# Nanobody recognition of a PIN domain protein

The target was a PIN domain-containing protein from Streptomycetaceae.

Target sequence: MIGGRILDTTALTAAARGSLYMQALLSIAHQRVIPLLVPTTALSDAYADLKTDAAHALSTIVQFPLLTVAPLDEADARGAGILRANVEGEASTTAGHVAYLAAARQWPVITGDPERLRALYPDIETEALP

Starting nanobody, numbered sequentially along the chain: QVQLVETGGGLVQPGGSLKLSCAASGSIFDIDSMGWYRQAPGKQRELVATMLSDGKTLSEDSVKGRFTISRDNAKNTVYLQMNSLKPEDTAVYYCNALRLGDRRTQYWGQGTQVTVSS

This is the structural model for those sequences.
């Protein structure tokens, strides 16, 4: 049984920039009552990447009734950190947070970079942006 | 599992028309959307038009007024009527279906080539 979906930075920026795929996905999630989870670190990274008009659009998207913003609390920080420590090279705090939440919830992640997440959590379920 | 089969691509002169078809088969009961993407050489794939299960449509601005998406529910088939074709419409067109209640959300056809050239 599929629960919800996690949106990473790439999914958030795509939605904010008017991706029709993300518009369809959000509409379907509303119709099917499918919860959406946004890691707060991914939200911060998305705002940093967006121009003013797209940032306003992101703020509207975040008000979506079935969407929850997940904070990076102590337990999540520890779990994200452990995942990051087990890979060679750079692994951002955001990627670790996303991967940790995916592992904890067993929810697929909507992402434009599934290989980055799989490096952190090999069993991660992802749905690549088209 | 959902299988998607496209037909209707081809070569057409500028200003001409084509109608693409995409038939869905398999476990099709709760498909949430069916529609069309395209990918031109060296470009990113983009959504052209899609129809949600409630009949609402989404389409790219560059094709509005020229392309019309429609559905035959009895045949589980979605159509893309493409009128006033331009060279920039040249691409491989892919049928796409979404089913959010499945672990695999996206289903894709094999693609059909549309070429608009003199």
């Amino acid at each position: 049984m599929i629960g919800g979906r996690i949106l990473d930075t790439t999914a958030l920026t795509a939605a904010a920039r008017g991706s029709l795929y993300m518009q369809a996905l959000l509409s379907i999630a509303h119709q099917r009552v499918i919860p959406l989870l946004v890691p707060t670190t991914a939200l911060s990274d998305a705002y940093a990447d967006l121009k003013t008009d797209a940032a306003h659009a992101l703020s509207t998207i975040v008000q979506f009734p079935l969407l929850t913003v997940a904070p990076l609390d102590e337990a999540d920080a520890r779990g994200a950190g452990i995942l990051r420590a087990n890979v060679e090279g750079e692994a951002s705090t955001t990627a670790g947070h996303v991967a940790y939440l995916a592992a904890a919830r067993q929810w697929p992640v909507i992402t434009g970079d599934p290989e980055r997440l799989r490096a952190l959590y090999p069993d991660i379920e992802t749905e690549a942006l088209p | 599992q959902v299988q998607l089969v496209e037909t209707g691509g081809g070569l057409v002169q500028p200003g001409g028309s084509l109608k693409l078809s995409c038939a869905a088969s398999g476990s099709i009961f709760d498909i949430d959307s069916m529609g069309w993407y395209r990918q031109a050489p060296g470009k990113q794939r983009e959504l052209v038009a899609t129809m949600l299960s409630d009949g609402k449509t989404l389409s790219e601005d560059s094709v509005k007024g020229r392309f019309t998406i429609s559905r035959d529910n009895a045949k589980n088939t979605v159509y893309l009527q493409m009128n006033s074709l331009k060279p920039e419409d040249t691409a491989v067109y892919y049928c796409n279906a979404l089913r959010l209640g499945d672990r695999r959300t996206q289903y894709w056809g094999q693609g059909t080539q549309v070429t608009v050239s003199s």

All structures and effects on binding were computed rather than measured, and these predictions may be mistaken.

## The binder's loops against the target's helix and strands

The first trial, D54Y+D102E, ranked worse than the starting design, which remained the current lead. In the binder's CDR2, D54 had hydrogen-bonded to target Q31; tyrosine instead rested against Q31 and bonded to the backbone of target S27. In CDR3, the backbone hydrogen bond from D102 to target R5 disappeared, as did the bonds from binder L100 and T105 to that arginine. These losses may have outweighed new contacts from binder K56 and E60, though neither substitution was tested alone.

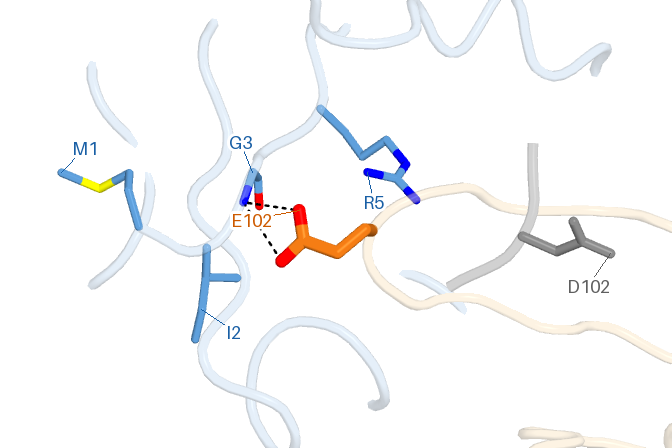
D102E near target M1, I2, G3 and R5, with the old binder laid onto the new pose (old side chain gray, new one orange, target residues blue). The close-ups each come from a single predicted structure, whose polar contacts are dashed; only those that persist from model to model count as bonds in the text.

Q106P, in the binder's CDR3, was predicted to be severely damaging. The glutamine had lain against target Y21 and hydrogen-bonded both to it and to the backbone of target A128. The proline variant could not be placed reliably on the target. Proline has no polar side chain and restricts the backbone, so it may have both removed bonds and distorted the loop.

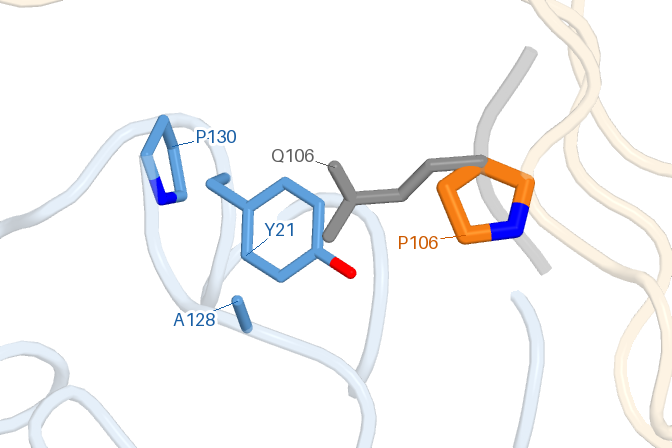
Q106P beside target Y21, A128 and P130.

D30V+T105F produced a far poorer predicted binder. D30 in CDR1 had only grazed target R32, whereas T105 in CDR3 had hydrogen-bonded to target R5 and E127. No dependable model of the complex emerged. Exchanging a small hydroxyl-bearing residue for an aromatic ring among charged partners was a plausible cause, but a contribution from D30V could not be excluded.

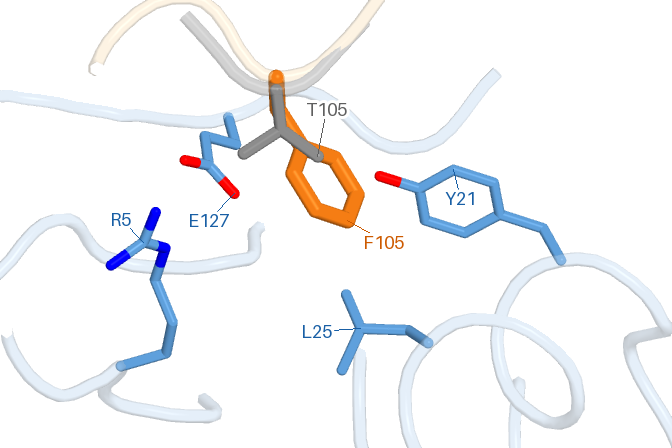
T105F with target R5, Y21, L25 and E127.

The next trial, D32Y+L98M, ranked far worse than the current lead. D32 in CDR1 had lain against target I28 and R32, forming a salt bridge with the arginine, while L98 in CDR3 had covered target Y21 and I28. The variant's binding geometry was uncertain. Tyrosine could not supply the negative charge, although its effect was inseparable from that of the methionine.

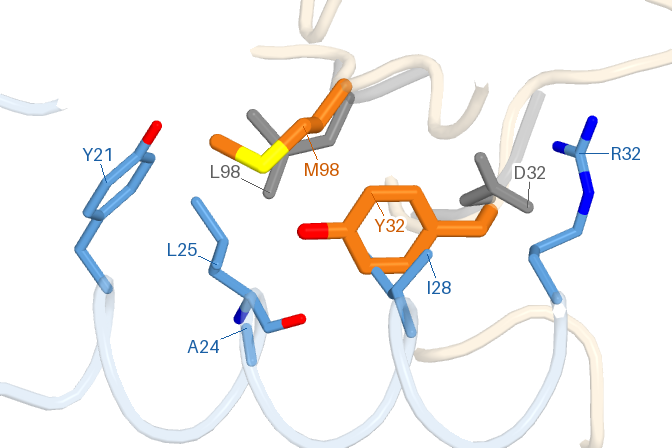
D32Y+L98M laid onto the earlier design's pose, near target Y21, A24, L25, I28 and R32.

With G101A+T105D, both in CDR3, the nanobody was predicted to bind much more weakly. Position 101 made only marginal contact before and after. Aspartate at 105 lost the threonine's hydrogen bonds and brought a negative charge close to target E127, and the neighboring binder Q106 let go of target Y21. Repulsion between the carboxylates probably contributed, though losing a flexible glycine could also have mattered.

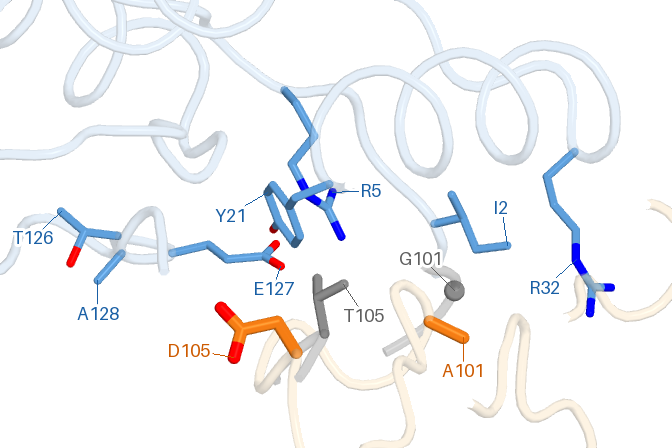
G101A+T105D among target I2, R5, Y21, R32, T126, E127 and A128.

## CDR1 and CDR2 along the helical face

D32E+S53E was predicted to destabilize the complex. Glutamate at binder position 32 preserved both the salt bridge to target R32 and the packing against target I28. In CDR2, position 53 stayed peripheral, brushing target Q31 as serine and R32 as glutamate. The contacts did not explain the decline.

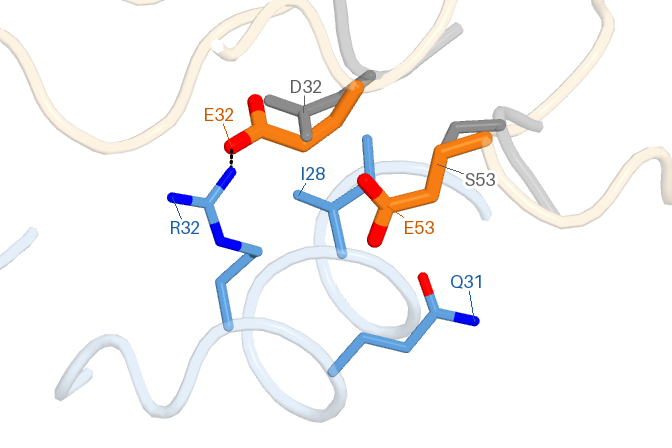
D32E+S53E beside target I28, Q31 and R32.

L58I+L98I ranked worse. Isoleucine at 58 in CDR2 still touched target Q23 and A24 and also reached L20, while binder I98 still met target Y21 and I28. No lost contact accounted for the result. Isoleucine branches closer to the backbone than leucine, and its shape may have fitted one or both sites less comfortably.

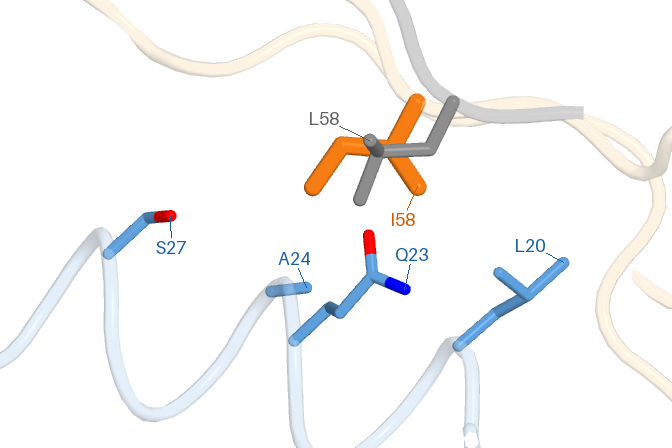
L58I with target L20, Q23, A24 and S27.

The L52Y+D102E variant was a much poorer predicted binder. L52 in CDR2 had made a hydrophobic contact with target I28, and the backbone of binder D102 had bonded to target R5. The variant had no trustworthy placement. Tyrosine may have been too large beside the helix, but D102E had also appeared in the unfavorable first trial, so responsibility remained unclear.

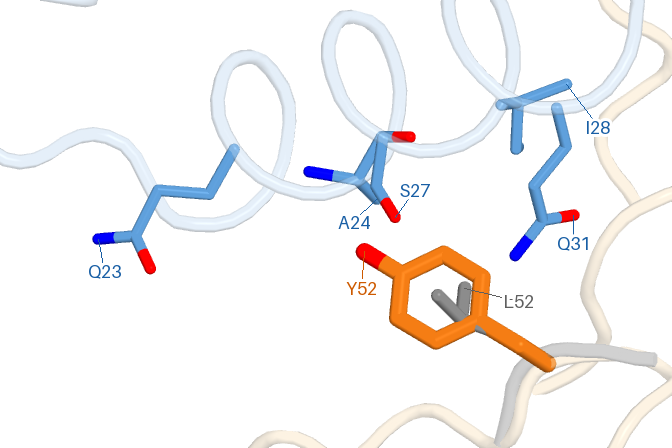
L52Y laid onto the earlier design's pose, near target Q23, A24, S27, I28 and Q31.

## Binder positions 32 and 100, around target I28

L100F+T105Y, both in CDR3, was predicted to be strongly destabilizing. L100 had nestled among target L25, I28, A29 and I34 while its backbone bonded to target R5. Phenylalanine retained much of that packing but lost A29 and the backbone bond. Tyrosine at 105 traded the threonine's hydrogen bonds for packing against target E127 and a bond to the backbone of target A128. Binder D102 also lost its bond to R5, and binder W108 left target P130, suggesting that one or both rings displaced the loop.

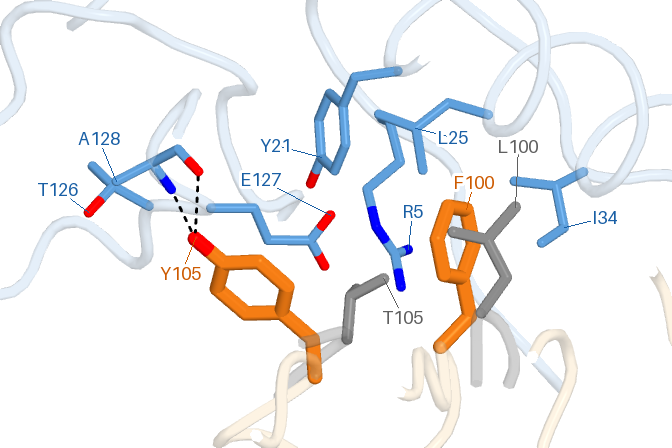
L100F+T105Y with target R5, Y21, L25, I34, T126, E127 and A128.

D32G alone was predicted to weaken binding. Removing this CDR1 side chain abolished the salt bridge with target R32 and left only a glancing contact with target I28. Binder L52 gained a contact with target A24, but binder L100 lost its backbone bond to target R5. The result suggested that the aspartate did useful work through its charge, its packing or both.

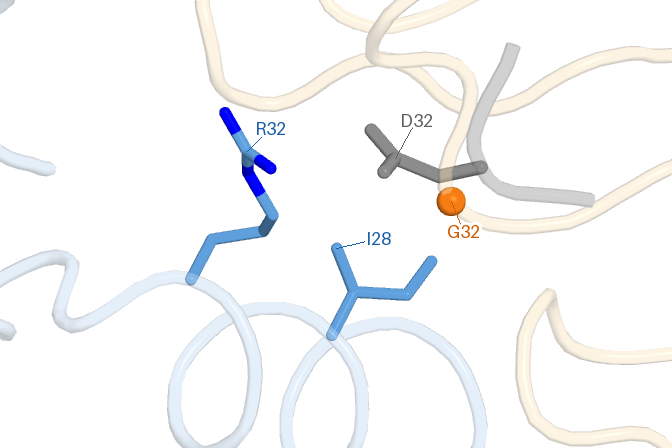
D32G beside target I28 and R32.

D32T, at the same position, ranked far worse than the current lead. Threonine could not replace the salt bridge to target R32, and the complex could not be modelled with confidence. Glycine had also lacked the charge yet cost less, so threonine's branched shape may have imposed an additional penalty.

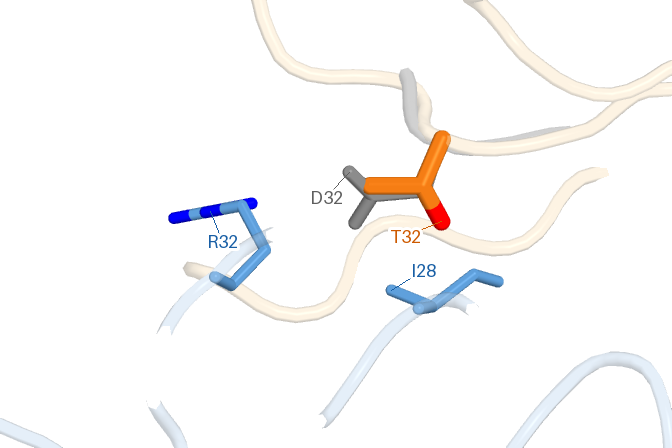
D32T laid onto the earlier design's pose, beside target I28 and R32.

For L58V+L100I, the prediction was much weaker binding. Binder L58 had rested on target Q23 and A24, and binder L100 in the hydrophobic patch around target L25 and I34. No reliable arrangement was found for the variant. Both replacements branch next to the backbone, which may have limited their reach, but their effects were not separated.

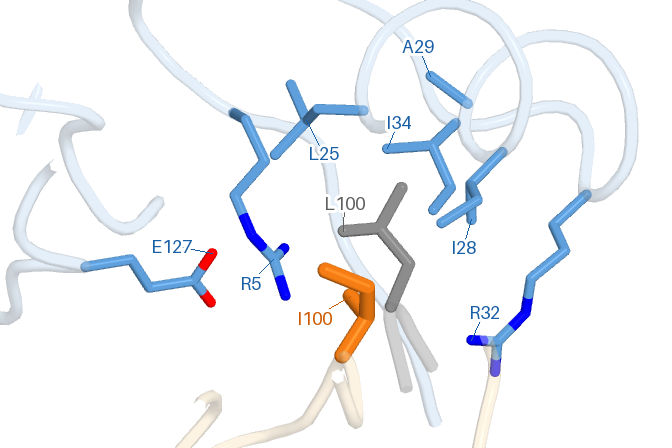
L100I among target R5, L25, I28, A29, R32, I34 and E127.

L100M was predicted to bind more tightly, and it replaced the starting design as the current lead. Methionine preserved the backbone hydrogen bond to target R5 and the contacts with target L25, I28, A29 and I34, and it additionally lay against R5. A flexible, unbranched side chain probably followed this surface more closely than leucine did. That reading also fitted the poor showing of the variants containing phenylalanine or isoleucine here.

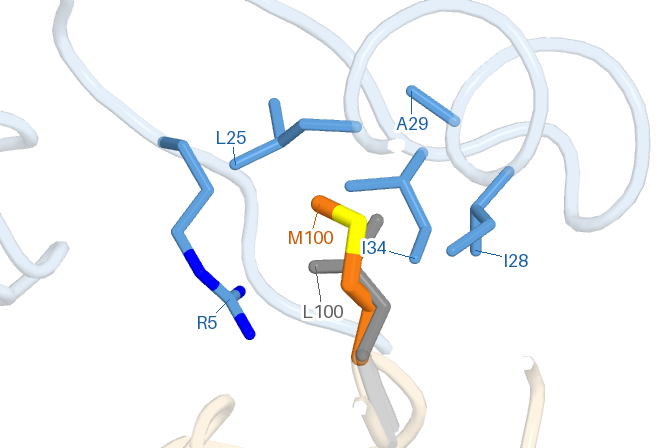
L100M among target R5, L25, I28, A29 and I34.

## Around target L20, Y21 and the nearby strand

Binder Q106L, made on the L100M design, ranked worse. Leucine found no lasting contact in place of the glutamine's hydrogen bonds to target Y21 and A128. Binder M100 and T105 also lost their bonds to target R5, although binder D54 and E60 gained packing elsewhere. Together with Q106P, this suggested that the polar amide helped to position CDR3.

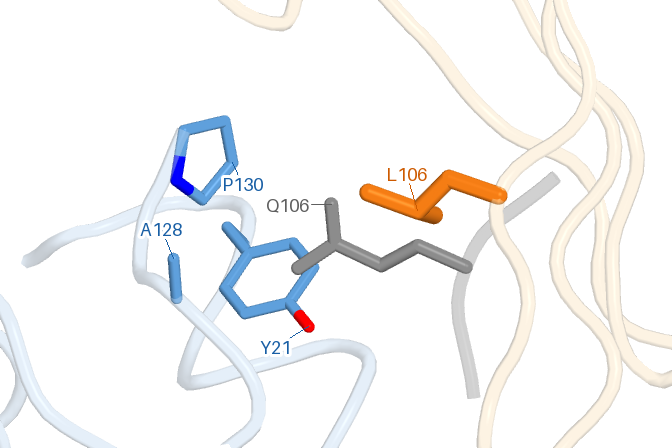
Q106L beside target Y21, A128 and P130.

S59M, in CDR2, was predicted to be tolerated, ranking about level with the current lead, and was not carried forward. Serine and methionine alike only skimmed target L20. The added hydrophobic bulk apparently had little target surface to bury from this position.

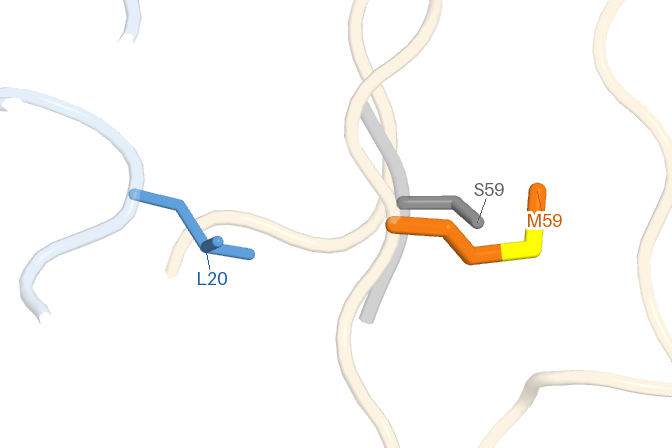
S59M near target L20.

R104I, in CDR3, was predicted to be advantageous and joined L100M in the current lead. The arginine had scarcely reached target E127, whereas isoleucine settled against target L25 and E127 and bonded to E127 through its own backbone. Binder L47, K56 and L58 gained contacts with target Y21, S27 and L20, respectively. Meanwhile binder Y37 left target P130, binder L98 left target I28, and binder M100 lost its bond to target R5. Closer engagement of the target strand may have outweighed those losses.

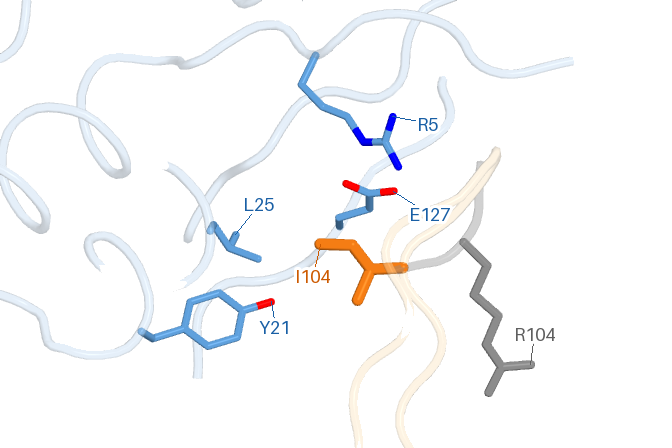
R104I with target R5, Y21, L25 and E127.

S33M+I104R, which changed CDR1 and restored the original arginine in CDR3, gave a better predicted binder and became the current lead. S33 had made only slight contact with target I28; methionine spread across target Y21, A24 and I28, plausibly filling space over the hydrophobic face of the helix. The restored R104 gave up isoleucine's contact with target L25 but kept the packing and backbone bond to target E127, and now hydrogen-bonded to target Y21 and the backbone of A128. Binder M100 regained its bond to target R5, and binder D102 bonded to the backbone of target G3.

This design differed from the earlier, lower-ranked L100M design only by S33M, which supported a benefit from M33. Whether arginine or isoleucine was preferable at 104 alongside M33 was not tested.

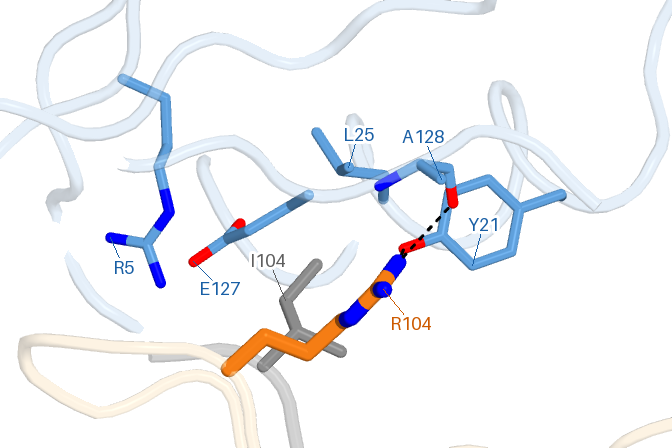
I104R with target R5, Y21, L25, E127 and A128.

## The interface as a whole

The best design carried S33M+L100M. It ranked far better than the starting nanobody, and its interface was predicted with confidence.

Final sequence: QVQLVETGGGLVQPGGSLKLSCAASGSIFDIDMMGWYRQAPGKQRELVATMLSDGKTLSEDSVKGRFTISRDNAKNTVYLQMNSLKPEDTAVYYCNALRMGDRRTQYWGQGTQVTVSS

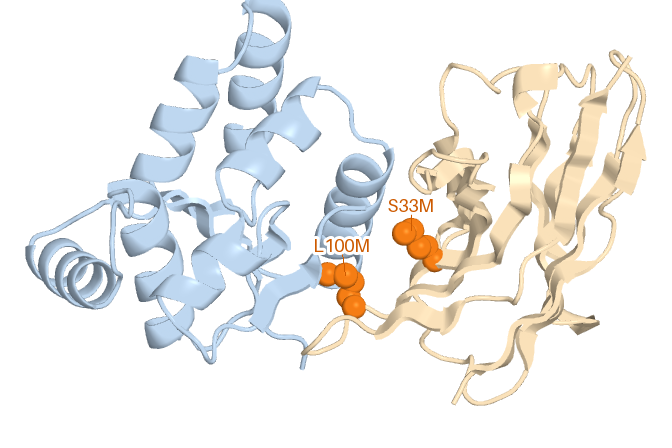
The whole final complex, with the target pale blue, the binder pale orange and the side chains that differ from the start as orange spheres.

The predictions favored a binder that covered the target's hydrophobic helical face with adaptable nonpolar side chains. Methionine suited binder position 33, over target Y21, A24 and I28, and position 100, among target L25, I28 and I34. Binder leucines 47, 52, 58 and 98 completed this surface. At its edge, the favored residue at binder position 32 was aspartate, paired with target R32, while binder D54 and K56 hydrogen-bonded to target Q31 and S27.

Along the target's strands, the models favored a CDR3 whose backbone could bond to target R5 and E127, with binder R103 forming a salt bridge to target E125. Either arginine or isoleucine at binder position 104 could provide the backbone bond to E127. Binder T105 and Q106 were not among the final design's main contacts, yet every variant that replaced them ranked lower, so keeping these neutral polar residues was the safer choice.

The predictions argued most directly against glycine or threonine at binder position 32 and proline or leucine at 106. Paired substitutions gave more tentative warnings against aromatic rings at 32, 52, 54, 100 or 105, branching next to the backbone at 58, 98 or 100, glutamate at 102, and a negative charge at 105 beside target E127.